# Tuning a minibinder against a DUF3000 domain-containing protein

Target, a DUF3000 domain-containing protein: MAAAQGRLSDGAGGMDEAKGTEEEARHKGSHNASNASGGGNGSTVPPAFAAAVEALRAVRLRPQIEVEATPAPKRLAPHAYALEAAVVDGDEDLADGRLVLLHDPAGHDAWHGTFRLVTLVRAELEPEMAADPLLPDVCWSWLTGALQARGLAYGEPSGTVTRASSHYFGGLSARPSASQIEIRASWTPREGLGGVPDTAAHLSSWCDLLAQVAGLPPAAPGDASVVTLPQRRDPQSR

Starting minibinder: DETFAQQIKDIGEANNYDKDVLYILIDIFWVTFKDDEIWEEALDLLEAGKQEETLKLLVDAMEEFDEERRRRQ

Predicted structure:
Amino acid sequence: MAAAQGRLSDGAGGMDEAKGTEEEARHKGSHNASNASGGGNGSTVPPAFAAAVEALRAVRLRPQIEVEATPAPKRLAPHAYALEAAVVDGDEDLADGRLVLLHDPAGHDAWHGTFRLVTLVRAELEPEMAADPLLPDVCWSWLTGALQARGLAYGEPSGTVTRASSHYFGGLSARPSASQIEIRASWTPREGLGGVPDTAAHLSSWCDLLAQVAGLPPAAPGDASVVTLPQRRDPQSR
Amino acid sequence: DETFAQQIKDIGEANNYDKDVLYILIDIFWVTFKDDEIWEEALDLLEAGKQEETLKLLVDAMEEFDEERRRRQ
């Protein structure tokens, strides 16, 4: 398997004419993009994309969720912005994910729109949860539920839920099996006036999904009563 | 348990290698595996109308990635 060439090596048809993002040559050489304007592909960034990226950057996150920008794909769309996230509790990573915003001003038939959000979310599961035969349906419903809870308009959801198990043998004898869930999905956020989707709300919903797969209690709604789940998903004693 | 490679194979075959389905699979393939060379080749094949070859490339690449990951453990 060819490792990533690091540099934004683009195929034909991209907007990267001067290899303007090839600064991350070997691996990640240009990841320190000036955080100012969101331009990364070519010299002209569509205003709708710039606005959508600025909205992503402004989202206030839960303390346990750490998000940072990462190199974006070069050829999936003329414009892309990528984030990686981790849900952390002390020394442990409870979940991690990637979220990519894609934009093609000309539109894309497969998206039925001009924007697309693509994600991978991963978490290790408690044994009781991992054994549930309905788990893939439940995990998918967590994604759609997070979007619906904020009233987000979107279309064309597609994805997979994959359960992976590790079993240990031989000299590693007593280590219990480990199970991981992987949610891979994409969906088309509905554009508002000016052709700009509410990417801040989509990121907030995505963070709700991360928190849910990580087993964090729901955030307080701002009313006096906070209802913590009765620890049915207590992964660790901390 | 069904691997992601098996899932994308089943999805592609069940949808008769539909071009739009394959574009969506390439997107979600990338978030797992950020190797530009592989999915650029998949895009070239798809744009050339070689849908079955596109799917085979994605499946083979994901299986190889999983095998290499196990060897490094």

All structures and outcomes here come from computation, not from measurements of binding.

## Helix 1 and the target's strands

Relative to the starting design, the first parent, F4I greatly weakens the predicted association. In binder helix 1, F4 rests against target T160 and R184. Isoleucine trades T160 for T162, the binder shifts, and its D1 and I28 lose their contacts. The aromatic ring may suit this surface better than a smaller, branched side chain.

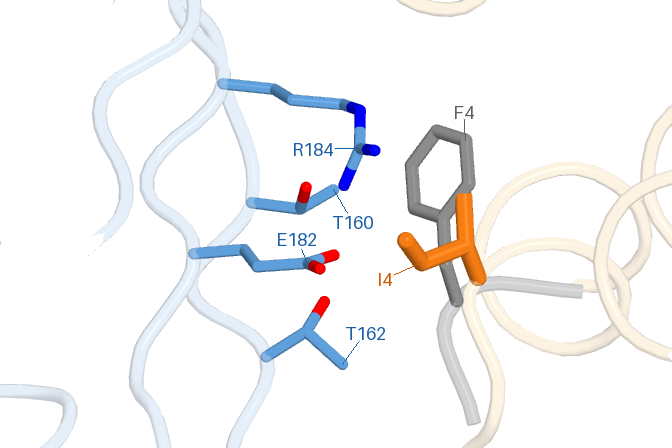
F4I near target T160, T162 and R184, with the old side chain in gray, the new in orange and target residues in blue. Here and below, any dashes link polar atoms that lie close in one sampled model; the text counts only contacts that most of the models share.

For predicted binding, Q7L is very harmful. Q7, also in helix 1, touches target T160 and hydrogen-bonds to T162 and the V161 backbone. The mutant cannot be placed reliably on the target, plausibly because a leucine side chain cannot make those bonds.

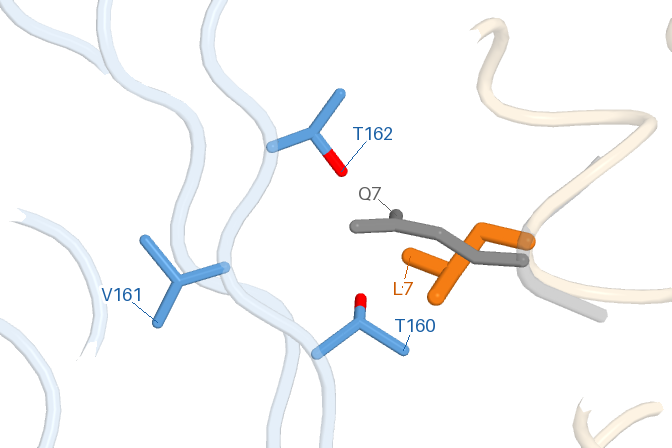
Q7L laid onto the parent's pose, beside target T160, V161 and T162.

## Helix 2 and its flanking contacts

The next mutant carries I28H/E40T, and modelled binding is diminished. In helix 2, I28 contacts target A185, whereas histidine lies by H108 and hydrogen-bonds to W111 and the L76 backbone in a different pose. In helix 3, threonine gives up E40's hold on target R75. Either change could be responsible, and new hydrogen bonds evidently do not guarantee a gain.

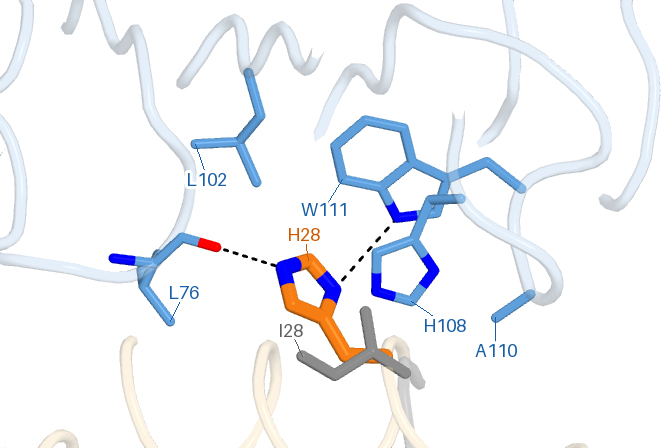
I28H near target L76, H108 and W111, with the old binder laid onto the new pose.

Predicted affinity following D20N turns out much higher. This helix 2 position keeps its contact with target A110 and, as the pose shifts, adds D109. Removing a negative charge probably lets the binder settle beside that acidic residue. This mutant becomes the parent.

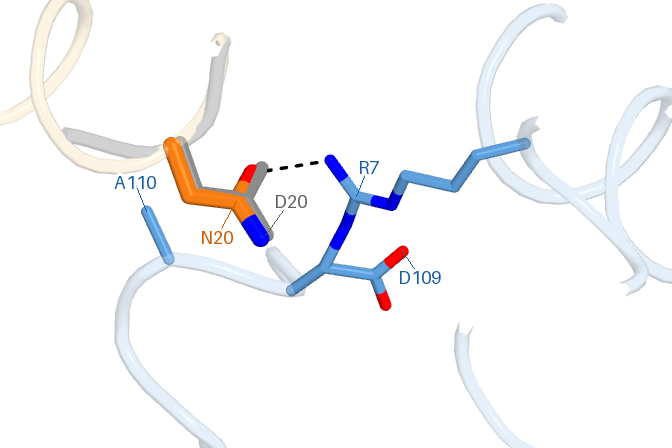
D20N beside target D109 and A110, with the old binder laid onto the new pose.

K34Q has essentially no effect on computed binding. In the loop after helix 2, K34 forms a salt bridge with target E84 but sits close to the positive R98. Glutamine keeps only the R98 contact, so lost attraction and relieved repulsion may cancel. The parent keeps K34.

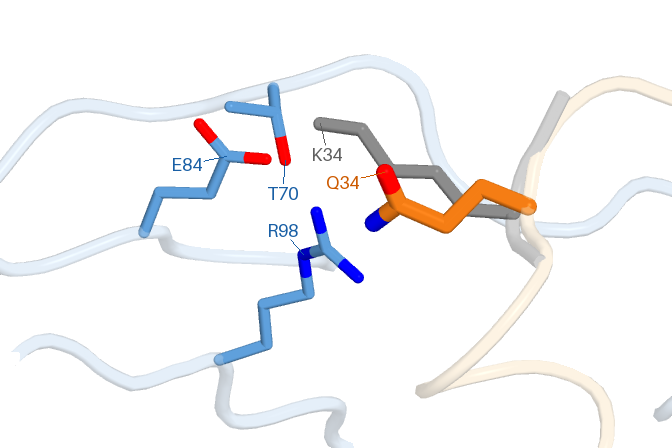
K34Q with target E84 and R98.

Compared with the parent, Q7R/V31E sharply weakens the modelled association. Arginine loses Q7's hydrogen bonds and finds no lasting partner. V31, in helix 2, nestles against target V118, T119 and L120; glutamate retains L120 among these and forms a salt bridge with R98. Binder D1 and F4 also lose contacts. Putting a charge on a largely nonpolar patch may be costly, but the two changes cannot be separated.

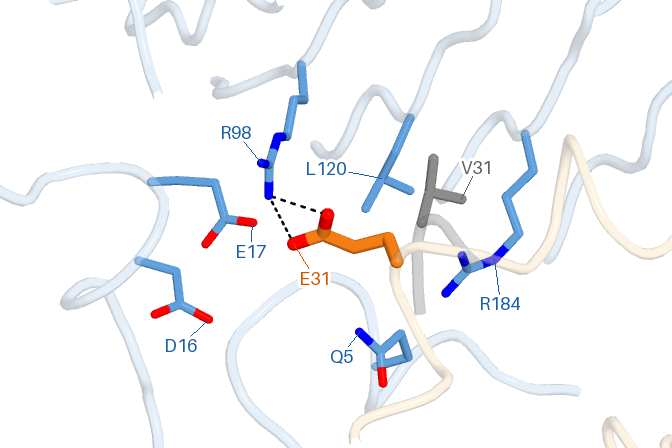
V31E near target R98 and L120, with the old binder laid onto the new pose.

F4L/K34E is expected to harm binding. Glutamate pairs with target R98 instead of E84. Leucine, like isoleucine earlier, moves from target T160 to T162, and binder Q7 loses its bond to the V161 backbone. Binder I28 and F29 gain contacts, apparently without compensating. The resemblance to F4I casts suspicion on losing the ring, though K34E may contribute.

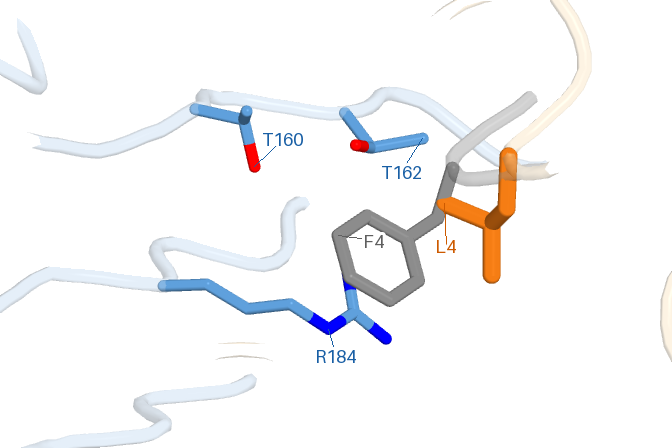
F4L beside target T160, T162 and R184.

With W30L/K34Q, predicted binding is greatly diminished. W30, in helix 2, spans target P73, L76 and V100. Leucine no longer reaches V100, and binder N20, L43 and E47 lose contacts, although Q34 gains a hydrogen bond to the target's P71 backbone. Because K34Q alone is neutral, losing the broad tryptophan ring is the likely cause.

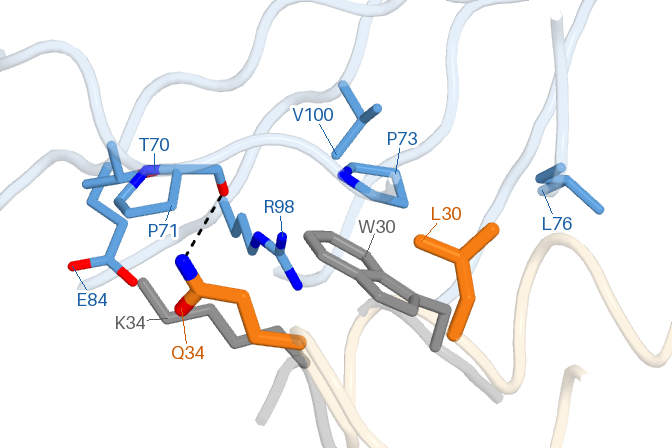
W30L/K34Q with target P71, P73, L76, E84, R98 and V100.

Computed affinity after I28Q turns out much lower. In this parent, I28 lies against target R184 and A185. Glutamine leaves A185 and hydrogen-bonds to the S158 backbone, which may not repay the cost of taking a polar amide out of water.

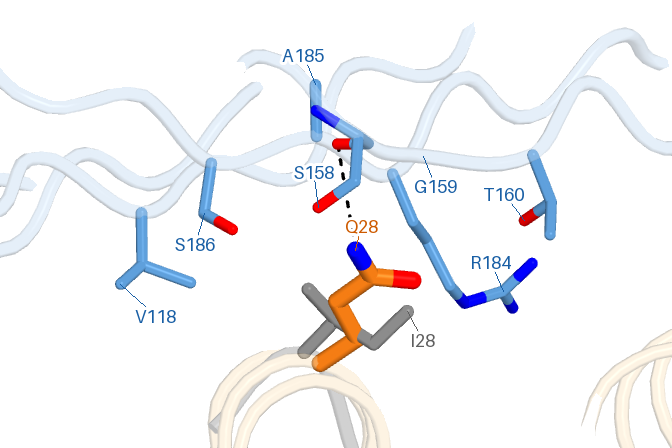
I28Q near target S158, R184 and A185.

I28L/W39A is favorable for predicted binding. Leucine preserves the contacts with target R184 and A185. In helix 3, W39 leans on target R75 and L76, while alanine has no consistent contact. The pose shifts: binder D36 gains a hydrogen bond to the target's K74 backbone, V31 settles against R98, and F4 leaves T160. Removing bulk may let helix 3 fit this target loop better. Both changes pass into the new parent.

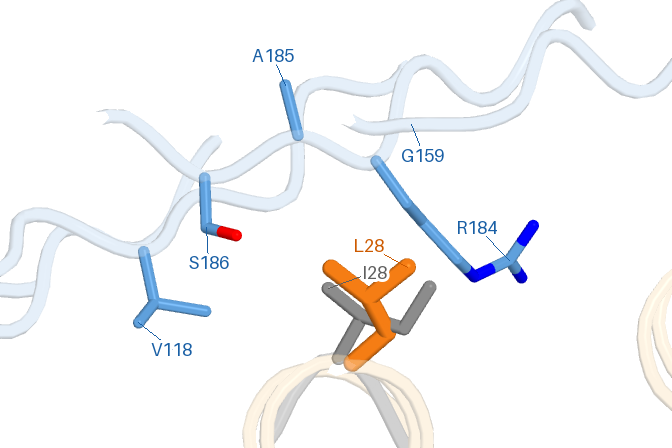
I28L beside target V118, R184 and A185.

Relative to that parent, the reversal L28I hardly alters the predicted association. Isoleucine touches target R184 but not A185. Either nonpolar side chain seems to serve, which points to W39A as the source of the preceding gain. The parent keeps L28.

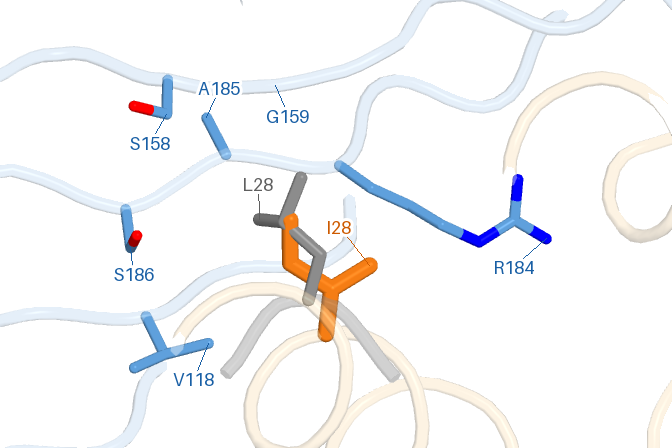
L28I beside target R184 and A185.

For modelled binding, Y23W is very damaging. Y23, in helix 2, rests on target H108. Tryptophan instead meets G159, T160, R184 and A185 on the strands and hydrogen-bonds to T160, while binder D1 loses its salt bridge with R163. The larger ring may not fit the original site, favoring a shifted, poorer arrangement.

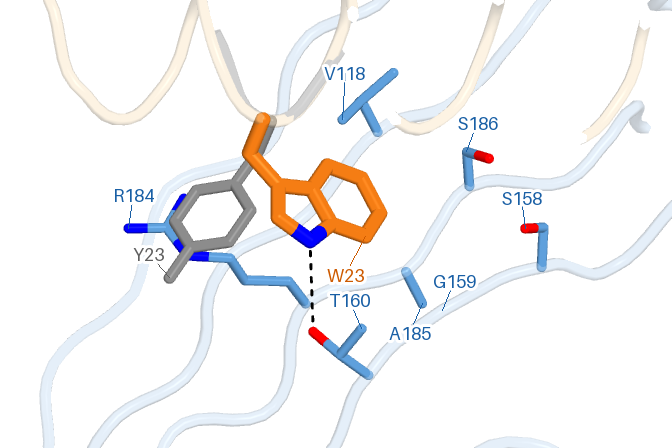
Y23W near target G159, T160, R184 and A185, with the old binder laid onto the new pose.

## The binder's ends and its helical face

Next is T3S, which leaves computed binding about the same. In the binder's N-terminal loop, both threonine and serine only graze target T162, so the lost methyl group probably matters little. T3 stays.

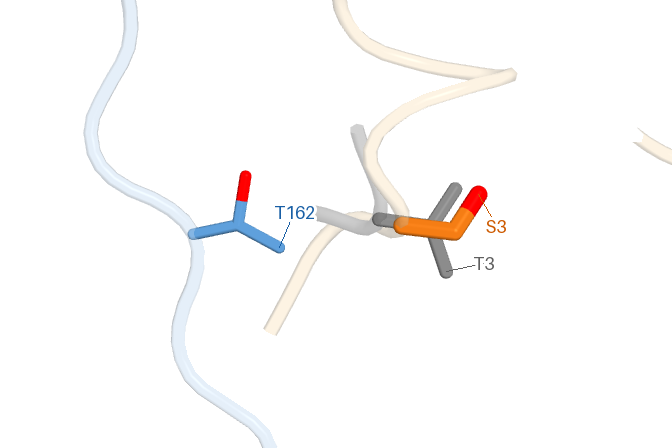
T3S next to target T162.

Predicted affinity following I24E/R69K is essentially unchanged. Position 24, in helix 2, exchanges contact with target A110 for a salt bridge to R116 and a hydrogen bond to S186. In helix 4, lysine loses R69's salt bridge with target E182. The effects may offset each other or both be small, and neither change is kept.

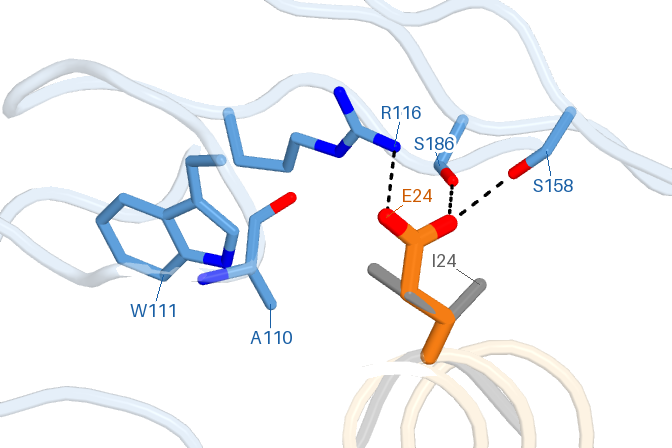
I24E with target A110, R116 and S186.

D1P/V31I has no appreciable effect on expected binding. At the N-terminus, proline gives up the salt bridge with target R163. Isoleucine keeps V31's contacts and adds target V100, but binder W30 loses its own contact there, so the packing may simply be redistributed. The parent is retained.

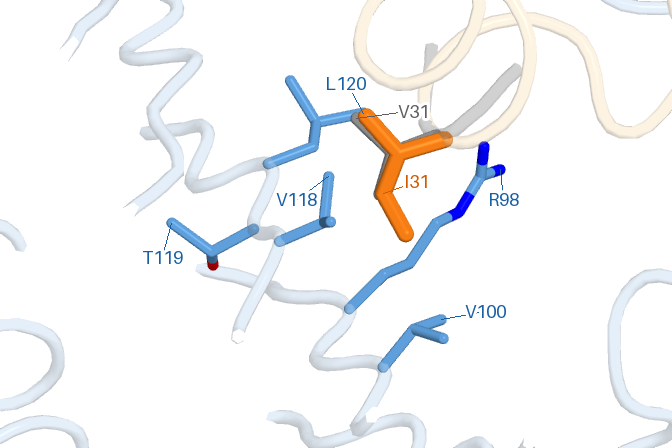
V31I among target R98, V100, V118, T119 and L120.

Against the parent, N20V/L43Y weakens the predicted association. Valine keeps target A110 but loses D109, and binder I24 slips off A110. In helix 3, tyrosine lies against target R75, as leucine does. A nonpolar side chain may be a poorer neighbor for D109 than asparagine, though neither change is tested alone.

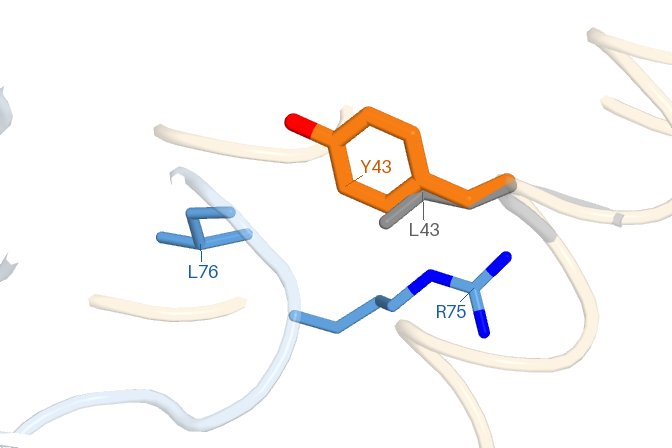
L43Y beside target R75 and L76.

## The whole interface

The best design carries D20N/I28L/W39A. It ranks far above the start, and its interface is predicted with confidence.

Its sequence: DETFAQQIKDIGEANNYDKNVLYILIDLFWVTFKDDEIAEEALDLLEAGKQEETLKLLVDAMEEFDEERRRRQ

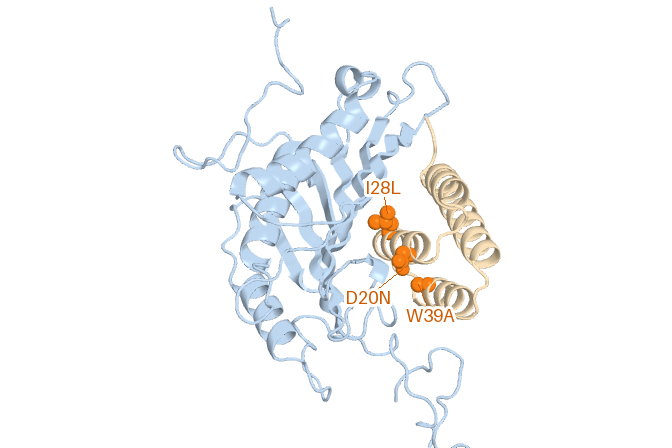
The final complex, with the target in pale blue, the binder in pale orange and the side chains changed by D20N/I28L/W39A as orange spheres.

The predictions favor a binder whose helix 2 presents nonpolar side chains to the target's strands and neighboring loop: leucine or isoleucine at 28 by R184 and A185, tryptophan at 30 across P73, L76 and V100, and valine or isoleucine at 31 against V118 to L120. Beside target H108 to A110, they prefer tyrosine at 23 and neutral, polar asparagine at 20. Helix 1 does best with phenylalanine at 4 against target R184 and glutamine at 7 hydrogen-bonding to V161 and T162. In helix 3, a small residue at 39 appears helpful, while E40, L43 and D44 engage target R75.

The predictions disfavor aspartate at binder position 20, polar residues at 28, smaller aliphatic replacements for the rings at 4 and 30, tryptophan at 23, loss of Q7's hydrogen bonds and possibly a charge at 31. Positions 1, 3, 24, 34 and 69 look more tolerant, although several change only in pairs. An extra salt bridge or hydrogen bond is not expected to help when it comes at the expense of the central contacts.